Fitting a minibinder to a bacterial ferredoxin-type domain

The site on this bacterial 4Fe-4S ferredoxin-type domain-containing protein posed a problem of mixed chemistry. Nonpolar side chains, which favor burial, lay among charged groups and loop backbone, which give up water readily only when offered polar partners. A 94-residue minibinder had to accommodate both.

Target sequence: MKIKRDIIHIDEEKCDGCGKCIRSCVEGALRIIDGKARLIAEKYCDGSGICVWKCQLSALKIVEREADEFEEIIVQGRC

Starting binder sequence: SNILKKFESEEEALRNALKMFKKIRPRLKRLKKRAKENGSDDARRAFIFYKDIVKDVLIMPMRVVDRAEERGKYKDLVREIRRLYLEIVALLNN

Predicted complex (target, then binder):
Amino acid sequence: MKIKRDIIHIDEEKCDGCGKCIRSCVEGALRIIDGKARLIAEKYCDGSGICVWKCQLSALKIVEREADEFEEIIVQGRC
Amino acid sequence: SNILKKFESEEEALRNALKMFKKIRPRLKRLKKRAKENGSDDARRAFIFYKDIVKDVLIMPMRVVDRAEERGKYKDLVREIRRLYLEIVALLNN
């Protein structure tokens, strides 16, 4: 079910695929695909913005939009 | 000036830091509790991993907070962020 919430937005034009955002995302919400960071599934992004502060090219932004509800799975040891 | 590339303004950067800290604090607390109570390798690794990420990510937002405080700007935001910062640091060190 979609709810209005904070979630990551990636400007693929600015992104160089360095991967710093991926290493800072405990939920595993991001992957490098075709040289760019992309959101794998909305439910994995908690909207905290840790990756925004880590991106040196300012390609990431937290936006408010309709998105799948966040599912916290970090306790399963996937990090 | 690098902050303005990430955020439209100093105020936006502070509001984003506040939102981030509000999400970090409860998750850090939950992970810490599970690491102590569960004791499994997975629970312990998740807590250590998140602690390391949090320690690193706090640096840049607090530089923005310190600058705003030095200039006497955004006093309510600065106060709230600093309160959350101290609570987070306490969780990291205990």
């Amino acid at each position: 079910m979609k709810i209005k919430r904070d979630i990551i937005h990636i400007d693929e034009e600015k992104c160089d695929g360095c991967g710093k955002c991926i290493r800072s995302c405990v939920e595993g919400a991001l992957r490098i695909i075709d040289g760019k960071a992309r959101l794998i599934a909305e439910k994995y992004c908690d909207g905290s913005g840790i990756c925004v502060w880590k991106c040196q090219l300012s390609a990431l932004k937290i936006v408010e939009r309709e998105a799948d509800e966040f599912e916290e799975i970090i306790v399963q040891g996937r990090c | 000036s690098n902050i303005l590339k990430k955020f439209e303004s100093e105020e936006e950067a502070l509001r984003n830091a506040l939102k981030m800290f509000k999400k970090i604090r409860p998750r850090l607390k939950r992970l810490k509790k599970r690491a102590k109570e569960n004791g499994s390798d997975d629970a312990r690794r998740a807590f250590i991993f998140y602690k390391d990420i949090v320690k690193d990510v706090l640096i840049m937002p607090m530089r923005v907070v310190d600058r705003a405080e030095e200039r006497g700007k955004y006093k309510d935001l600065v106060r709230e962020i600093r309160r959350l910062y101290l609570e987070i640091v306490a969780l990291l060190n205990n």

Nothing was measured: the structures were computed, and every binding outcome was inferred from them. Each mutant was made from, and compared with, the best design so far, and was set aside unless noted. Substitutions were always in the binder.

1. Proline in place of Lys23 (first helix) was paired with tryptophan in place of Ile53 (second helix). The lysine had hydrogen-bonded to the target's Asp46 backbone; the isoleucine had rested against its Ser24 and Ile50. This mutant was predicted to bind less strongly. The tryptophan reached the target's Ser24 backbone and Val26, but the proline made no lasting contact and may have distorted its helix.

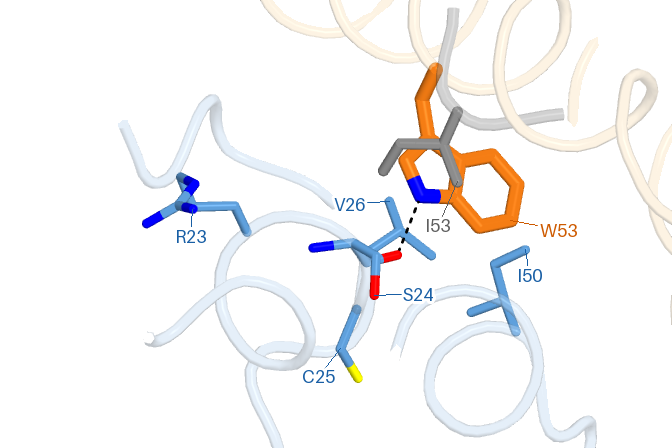
Tryptophan in place of Ile53 near target Ser24, Val26 and Ile50, with the old side chain gray, the new orange and the target's residues blue. Dashes in these pictures mark polar contacts in a single prediction; the text goes by what most predictions agree on, which may be fewer bonds.

2. Asparagine in place of Arg27 (first helix) accompanied isoleucine in place of Val64 (second helix). The arginine had formed salt bridges with the target's Glu27, Asp46 and Glu72; the valine had touched its Trp53. With these substitutions, the binder was expected to bind much as before. The asparagine hydrogen-bonded to Asp46, perhaps partly replacing the bridges, and the isoleucine still met Trp53.

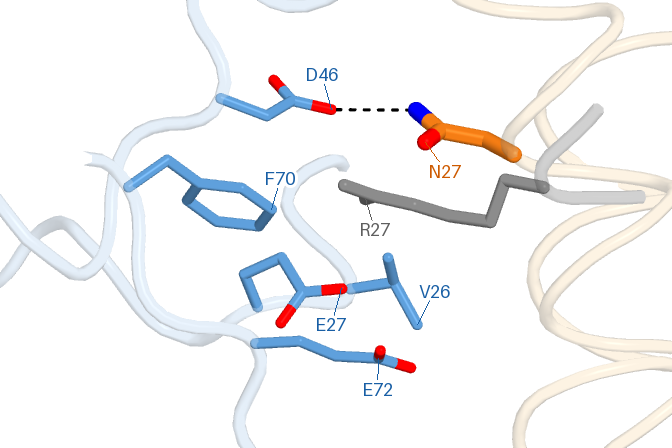
Asparagine in place of Arg27, beside target Glu27, Asp46 and Glu72.

3. Histidine in place of Arg34 (first helix) came with arginine in place of Ala46 (second helix). Arg34 had lacked a stable contact, and the alanine had grazed the target's Ile74. Following these substitutions, the binder was predicted to bind more tightly, and both were kept. The histidine lay against Ile74 and the new arginine against neighboring Ile73, plausibly extending the interface along the target's terminal loop.

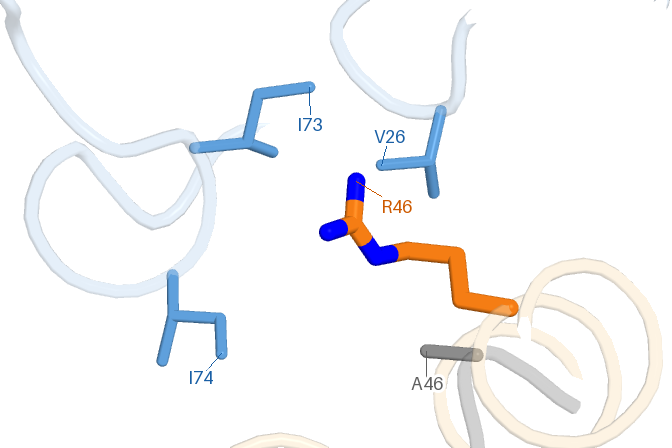
Arginine in place of Ala46, beside target Val26, Ile73 and Ile74.

4. Serine in place of Lys5, in the binder's opening loop, was combined with arginine in place of His34. These had respectively brushed the target's Ser58 and packed against its Ile74. The mutant was predicted to bind about as strongly. The serine hydrogen-bonded to Ser58, and the arginine also met Ile74. Since histidine appeared dispensable, Arg46 likely explained the preceding gain.

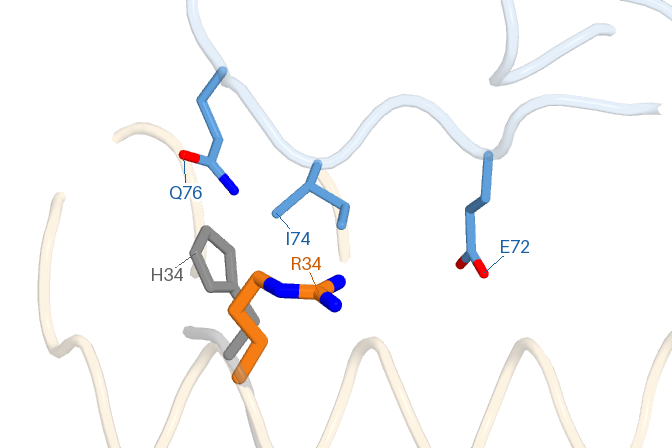
Arginine in place of His34, beside target Glu72, Ile74 and Gln76.

5. Leucine was put in place of both Lys6 (opening loop) and Ala17 (first helix). The lysine had touched the target's Trp53 and hydrogen-bonded to its Cys55 backbone; the alanine had skimmed Trp53. With two leucines, the binder was expected to bind about as avidly. Both met Trp53, but the binder's Asn16, Met60 and Val64 lost it, suggesting an even exchange.

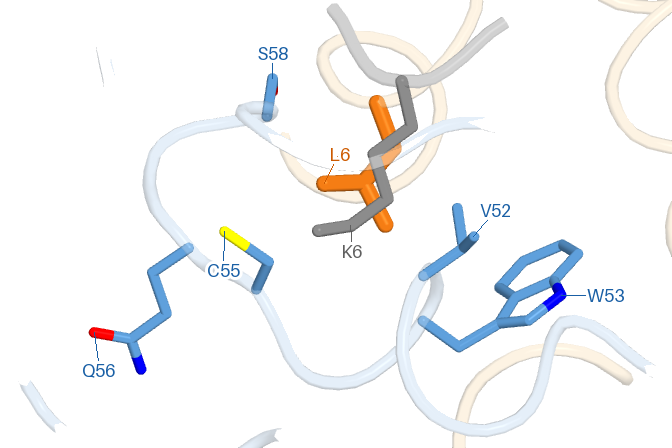
Leucine in place of Lys6, beside target Trp53, Cys55 and Ser58.

6. Proline in place of Asn16 (first helix) joined leucine in place of Pro61 (second helix). The old residues had respectively hydrogen-bonded to and packed against the target's Trp53. Predicted binding was far weaker. The leucine still touched Trp53, but the new proline did not, and the binder's Phe7 and Val57 each lost a contact. Adding a proline to one helix and removing one from another may have reshaped the binding face.

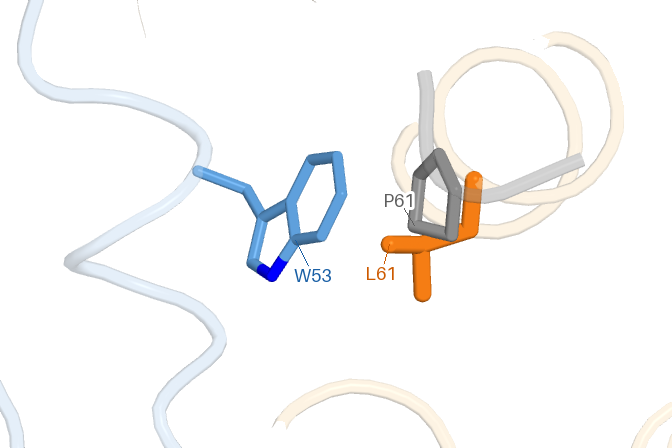
Leucine in place of Pro61, beside target Trp53.

7. The first helix received isoleucine in place of Ala13, which had grazed the target's Trp53, and asparagine in place of Lys23, which had spanned its Asp46 to Ser48. This mutant was computed to bind less strongly. The isoleucine added little, and the asparagine retained only Ser48, apparently too short for lysine's backbone hydrogen bond.

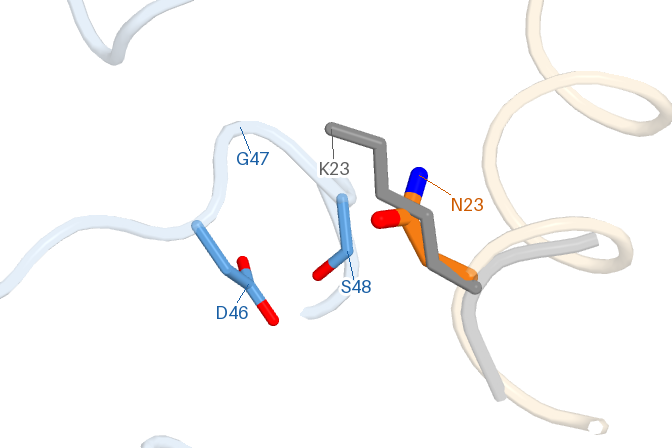
Asparagine in place of Lys23, beside target Asp46, Gly47 and Ser48.

8. Tyrosine in place of Met20 and phenylalanine in place of Leu31 both lay in the first helix. The methionine had contacted the target's Ser48, Ile50 and Trp53, the leucine its Ile74. With these rings, the binder was predicted to bind less avidly. The phenylalanine added the target's Val26, but the tyrosine lost Trp53, and the binder's Ile24 left Ile50. A rigid ring perhaps fitted less well than flexible methionine.

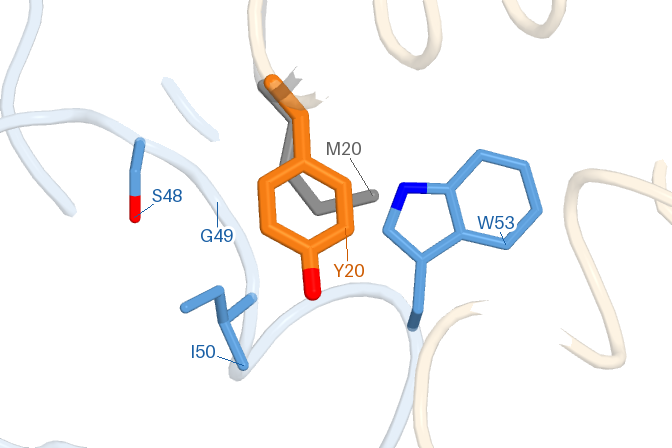
Tyrosine in place of Met20, beside target Ser48, Ile50 and Trp53.

9. Tryptophan in place of Phe7 (opening loop) accompanied asparagine in place of Phe49 (second helix). Phe7 had covered the target's Val52 and Trp53, Phe49 its Arg23 and Val26. The binder was expected to bind about as tightly afterward. The tryptophan preserved the aromatic packing, while the asparagine disengaged, suggesting that position 49 contributed little.

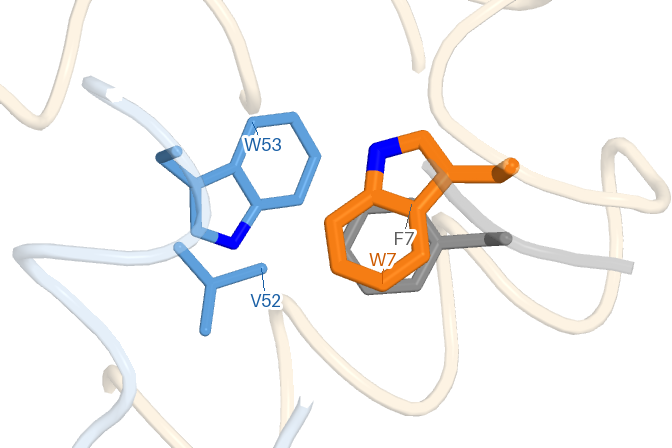
Tryptophan in place of Phe7, beside target Val52 and Trp53.

10. Lysine in place of Arg27 came with histidine in place of Asp42 (second helix). The arginine had bridged the target's Glu27 and Glu72; the aspartate had no regular partner. This mutant was predicted to bind more strongly, and became the best design so far. The lysine bridged both glutamates and the target's Asp46, and touched its Val26; the histidine only skimmed the terminal loop. Better charge pairing or removal of an acid near an acidic surface could have been responsible.

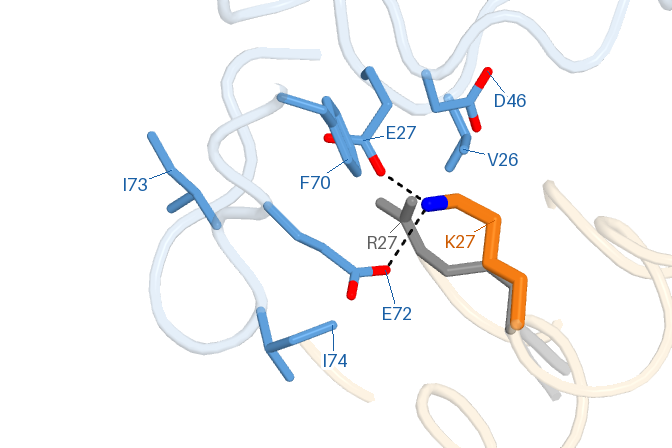
Lysine in place of Arg27, beside target Val26, Glu27, Asp46 and Glu72.

11. Glutamine in place of Asn16 was paired with isoleucine in place of Met60 (second helix). Both old residues had engaged the target's Trp53. With this pair, the binder was expected to bind much as before. The glutamine lost the hydrogen bond, which was apparently expendable, while the isoleucine maintained the packing.

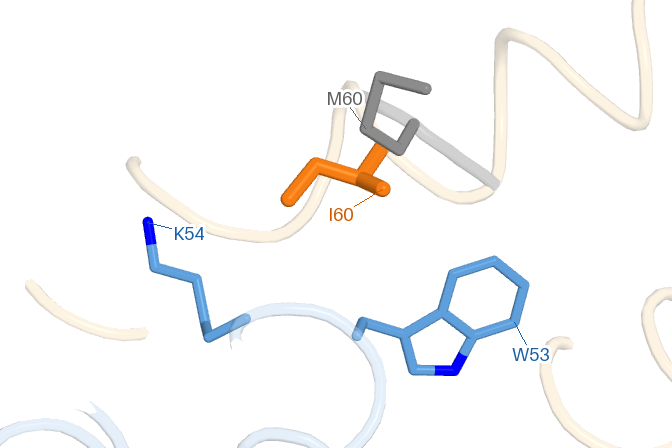
Isoleucine in place of Met60, beside target Trp53 and Lys54.

12. Serine in place of Lys5, which had brushed the target's Ser58, joined valine in place of Ala35, a first-helix residue without a steady partner. Predicted binding was essentially unchanged. The valine stayed unengaged, and the serine's hydrogen bond to Ser58 perhaps merely replaced one to water.

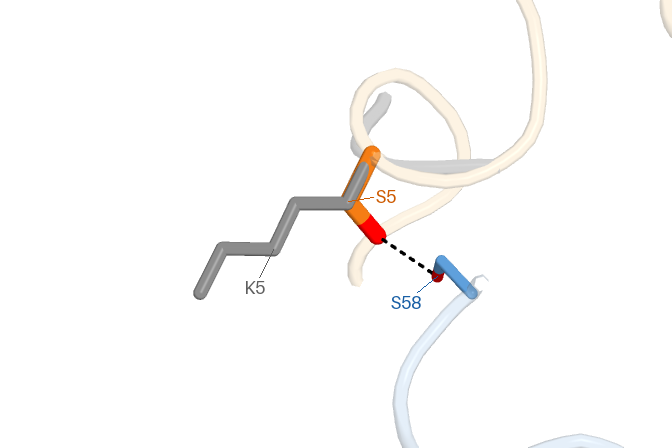
Serine in place of Lys5, beside target Ser58.

13. Isoleucine in place of Met60 and valine in place of Pro61 altered two neighbors of the target's Trp53. This mutant was computed to bind about as strongly. The valine stayed on Trp53 and the isoleucine shifted to the target's Lys54, suggesting some latitude in nonpolar shape here.

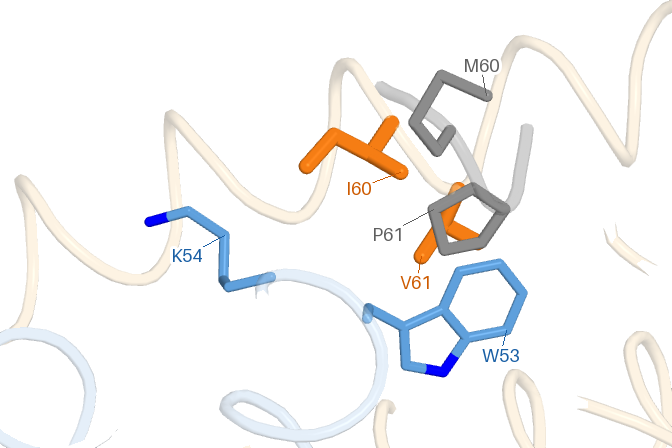
Isoleucine in place of Met60 and valine in place of Pro61, beside target Trp53 and Lys54.

14. Serine in place of Lys5, at the fringe of the target's Ser58, accompanied arginine in place of Asp52, unengaged in the second helix. With these, the binder was expected to bind about as avidly. The serine again hydrogen-bonded to Ser58, and the arginine found no partner, so added positive charge alone seemed insufficient.

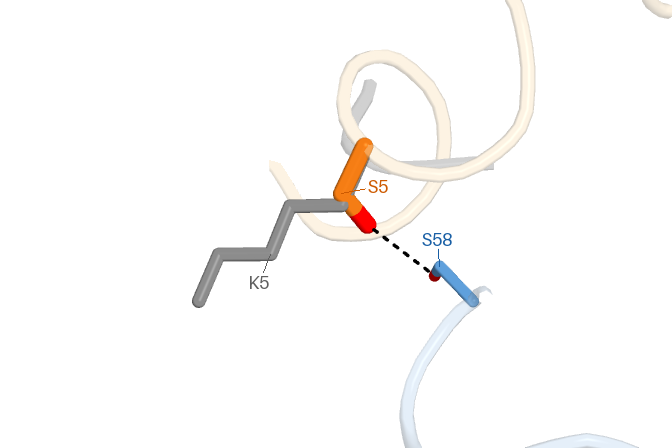
Serine in place of Lys5, beside target Ser58.

15. Alanine in place of Lys6 came with leucine in place of Lys27. Lys6 had hydrogen-bonded to the target's Val52 and Cys55 backbone; Lys27 had bridged its acidic cluster. Following these substitutions, the binder was predicted to bind far less tightly. The alanine's backbone bonded to the target's Ser58 and the leucine met its Ile74, but the bridges vanished, as did that from the binder's Arg46 to target Glu27. Since position 6 had tolerated leucine, a nonpolar group among the acids was the likelier cause.

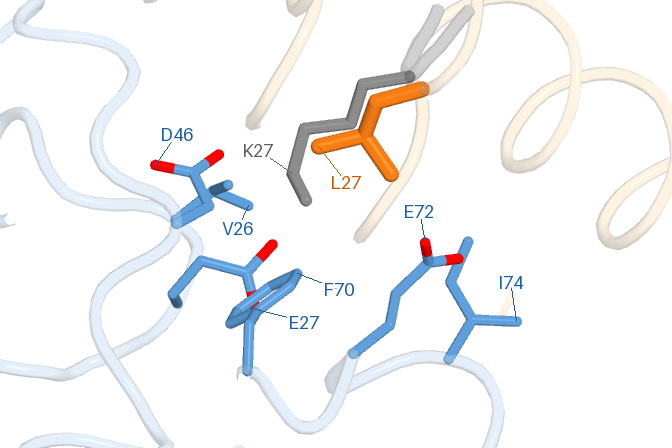
Leucine in place of Lys27, beside target Glu27, Asp46, Glu72 and Ile74.

16. Leucine in place of Phe49 joined valine in place of Pro61. The old residues had touched the target's Val26 and Trp53 respectively. This mutant was predicted to bind about as strongly. The leucine only grazed Val26 and the valine kept Trp53, consistent with the earlier tolerance at both positions.

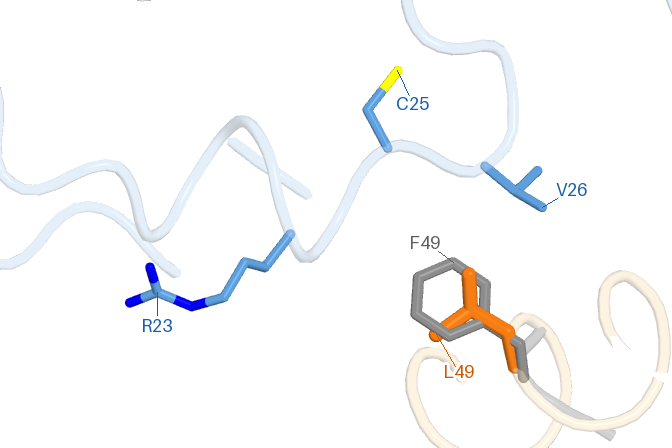
Leucine in place of Phe49, beside target Arg23, Cys25 and Val26.

17. The opening loop received asparagine in place of Ile3 and leucine in place of Phe7. Both old residues had lain against the target's Trp53, and Phe7 also against its Val52. With these substitutions, the binder was expected to bind less avidly. Neither replacement held a contact, and the binder's Lys6 lost the target's Cys55. Reduced nonpolar surface likely loosened the loop.

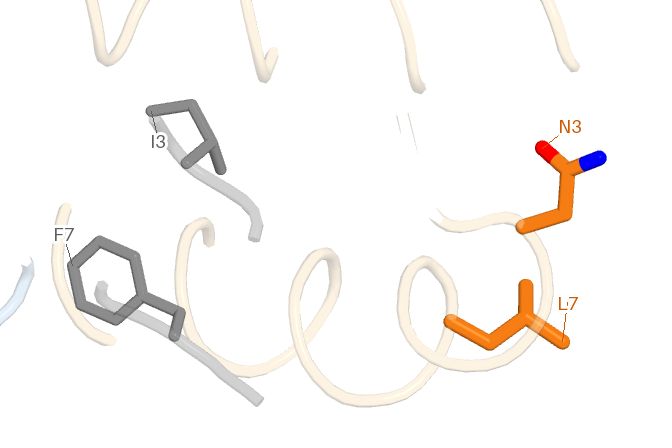
Leucine in place of Phe7 and asparagine in place of Ile3, with the old binder overlaid on the new pose and no target residue within drawing range.

18. Glutamate in place of Lys27 accompanied lysine in place of Arg46. Lys27 had bridged the target's acids; Arg46 had bridged its Glu27 and hydrogen-bonded to its Ile73 and Ile74 backbone. Computed binding was far weaker. The glutamate faced the target's Glu27 and Glu72, presumably repelling them, and the lysine, lacking arginine's broad hydrogen-bonding head, only brushed its Val26.

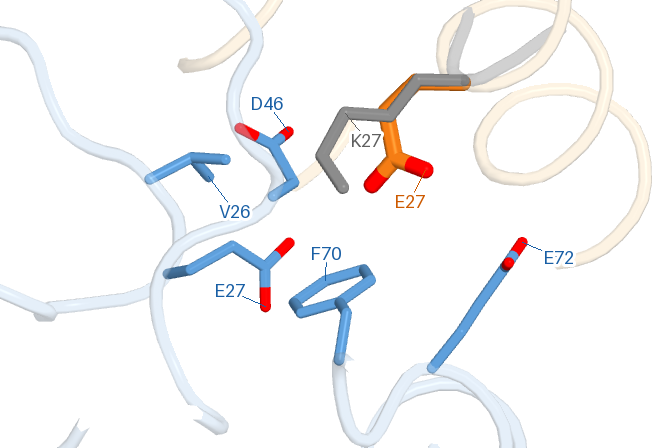
Glutamate in place of Lys27, beside target Glu27, Asp46 and Glu72.

19. Tyrosine in place of Ala13, at the edge of the target's Trp53, came with isoleucine in place of Arg46, which had linked its Glu27 and terminal loop. This mutant was predicted to bind less strongly. The tyrosine packed against Trp53 and the isoleucine against the target's Val75, apparently too little to repay arginine's lost polar bonds.

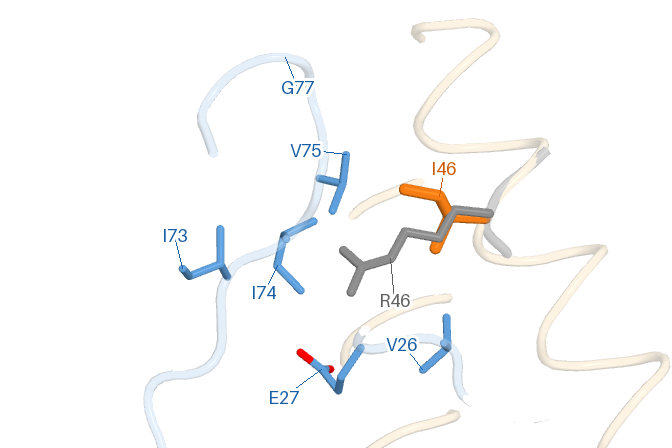
Isoleucine in place of Arg46, beside target Glu27, Ile73, Ile74 and Val75.

The best design overall was mutant 10, carrying Lys27, His34, His42 and Arg46. Its interface was confidently modelled, and its predicted binding far exceeded that of the starting design.

Final binder sequence: SNILKKFESEEEALRNALKMFKKIRPKLKRLKKHAKENGSDHARRRFIFYKDIVKDVLIMPMRVVDRAEERGKYKDLVREIRRLYLEIVALLNN

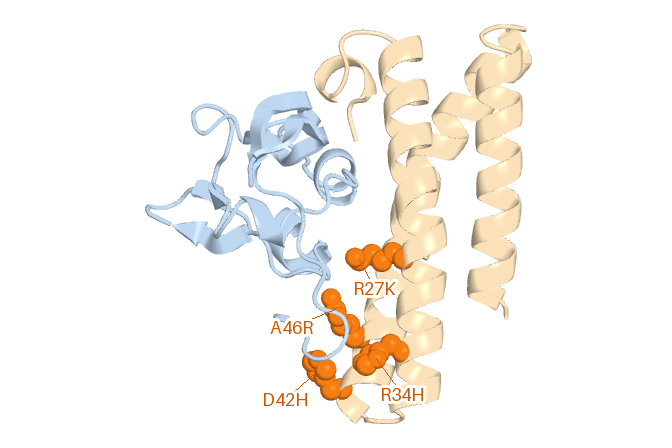
The final complex, with the target pale blue, the binder pale orange and side chains differing from the start as orange spheres.

Although paired substitutions left individual contributions uncertain, the predictions favored two kinds of chemistry. The target's Val52, Trp53 and Ile50 called for nonpolar cover: binder Ile3, an aromatic at position 7, flexible Met20, and aliphatic residues at 24, 53, 57, 60, 61 and 64. Its acids and loop backbone called for long, positive hydrogen-bond donors: binder Lys23 at the Asp46 backbone, Lys27 among Glu27, Asp46 and Glu72, and Arg46 between Glu27 and the terminal loop. Binder positions 5, 34 and 49 were forgiving. The predictions argued against acidic or nonpolar residues at 27, shortening 23 or 46, stripping nonpolar bulk from the opening loop, and introducing proline into the first helix.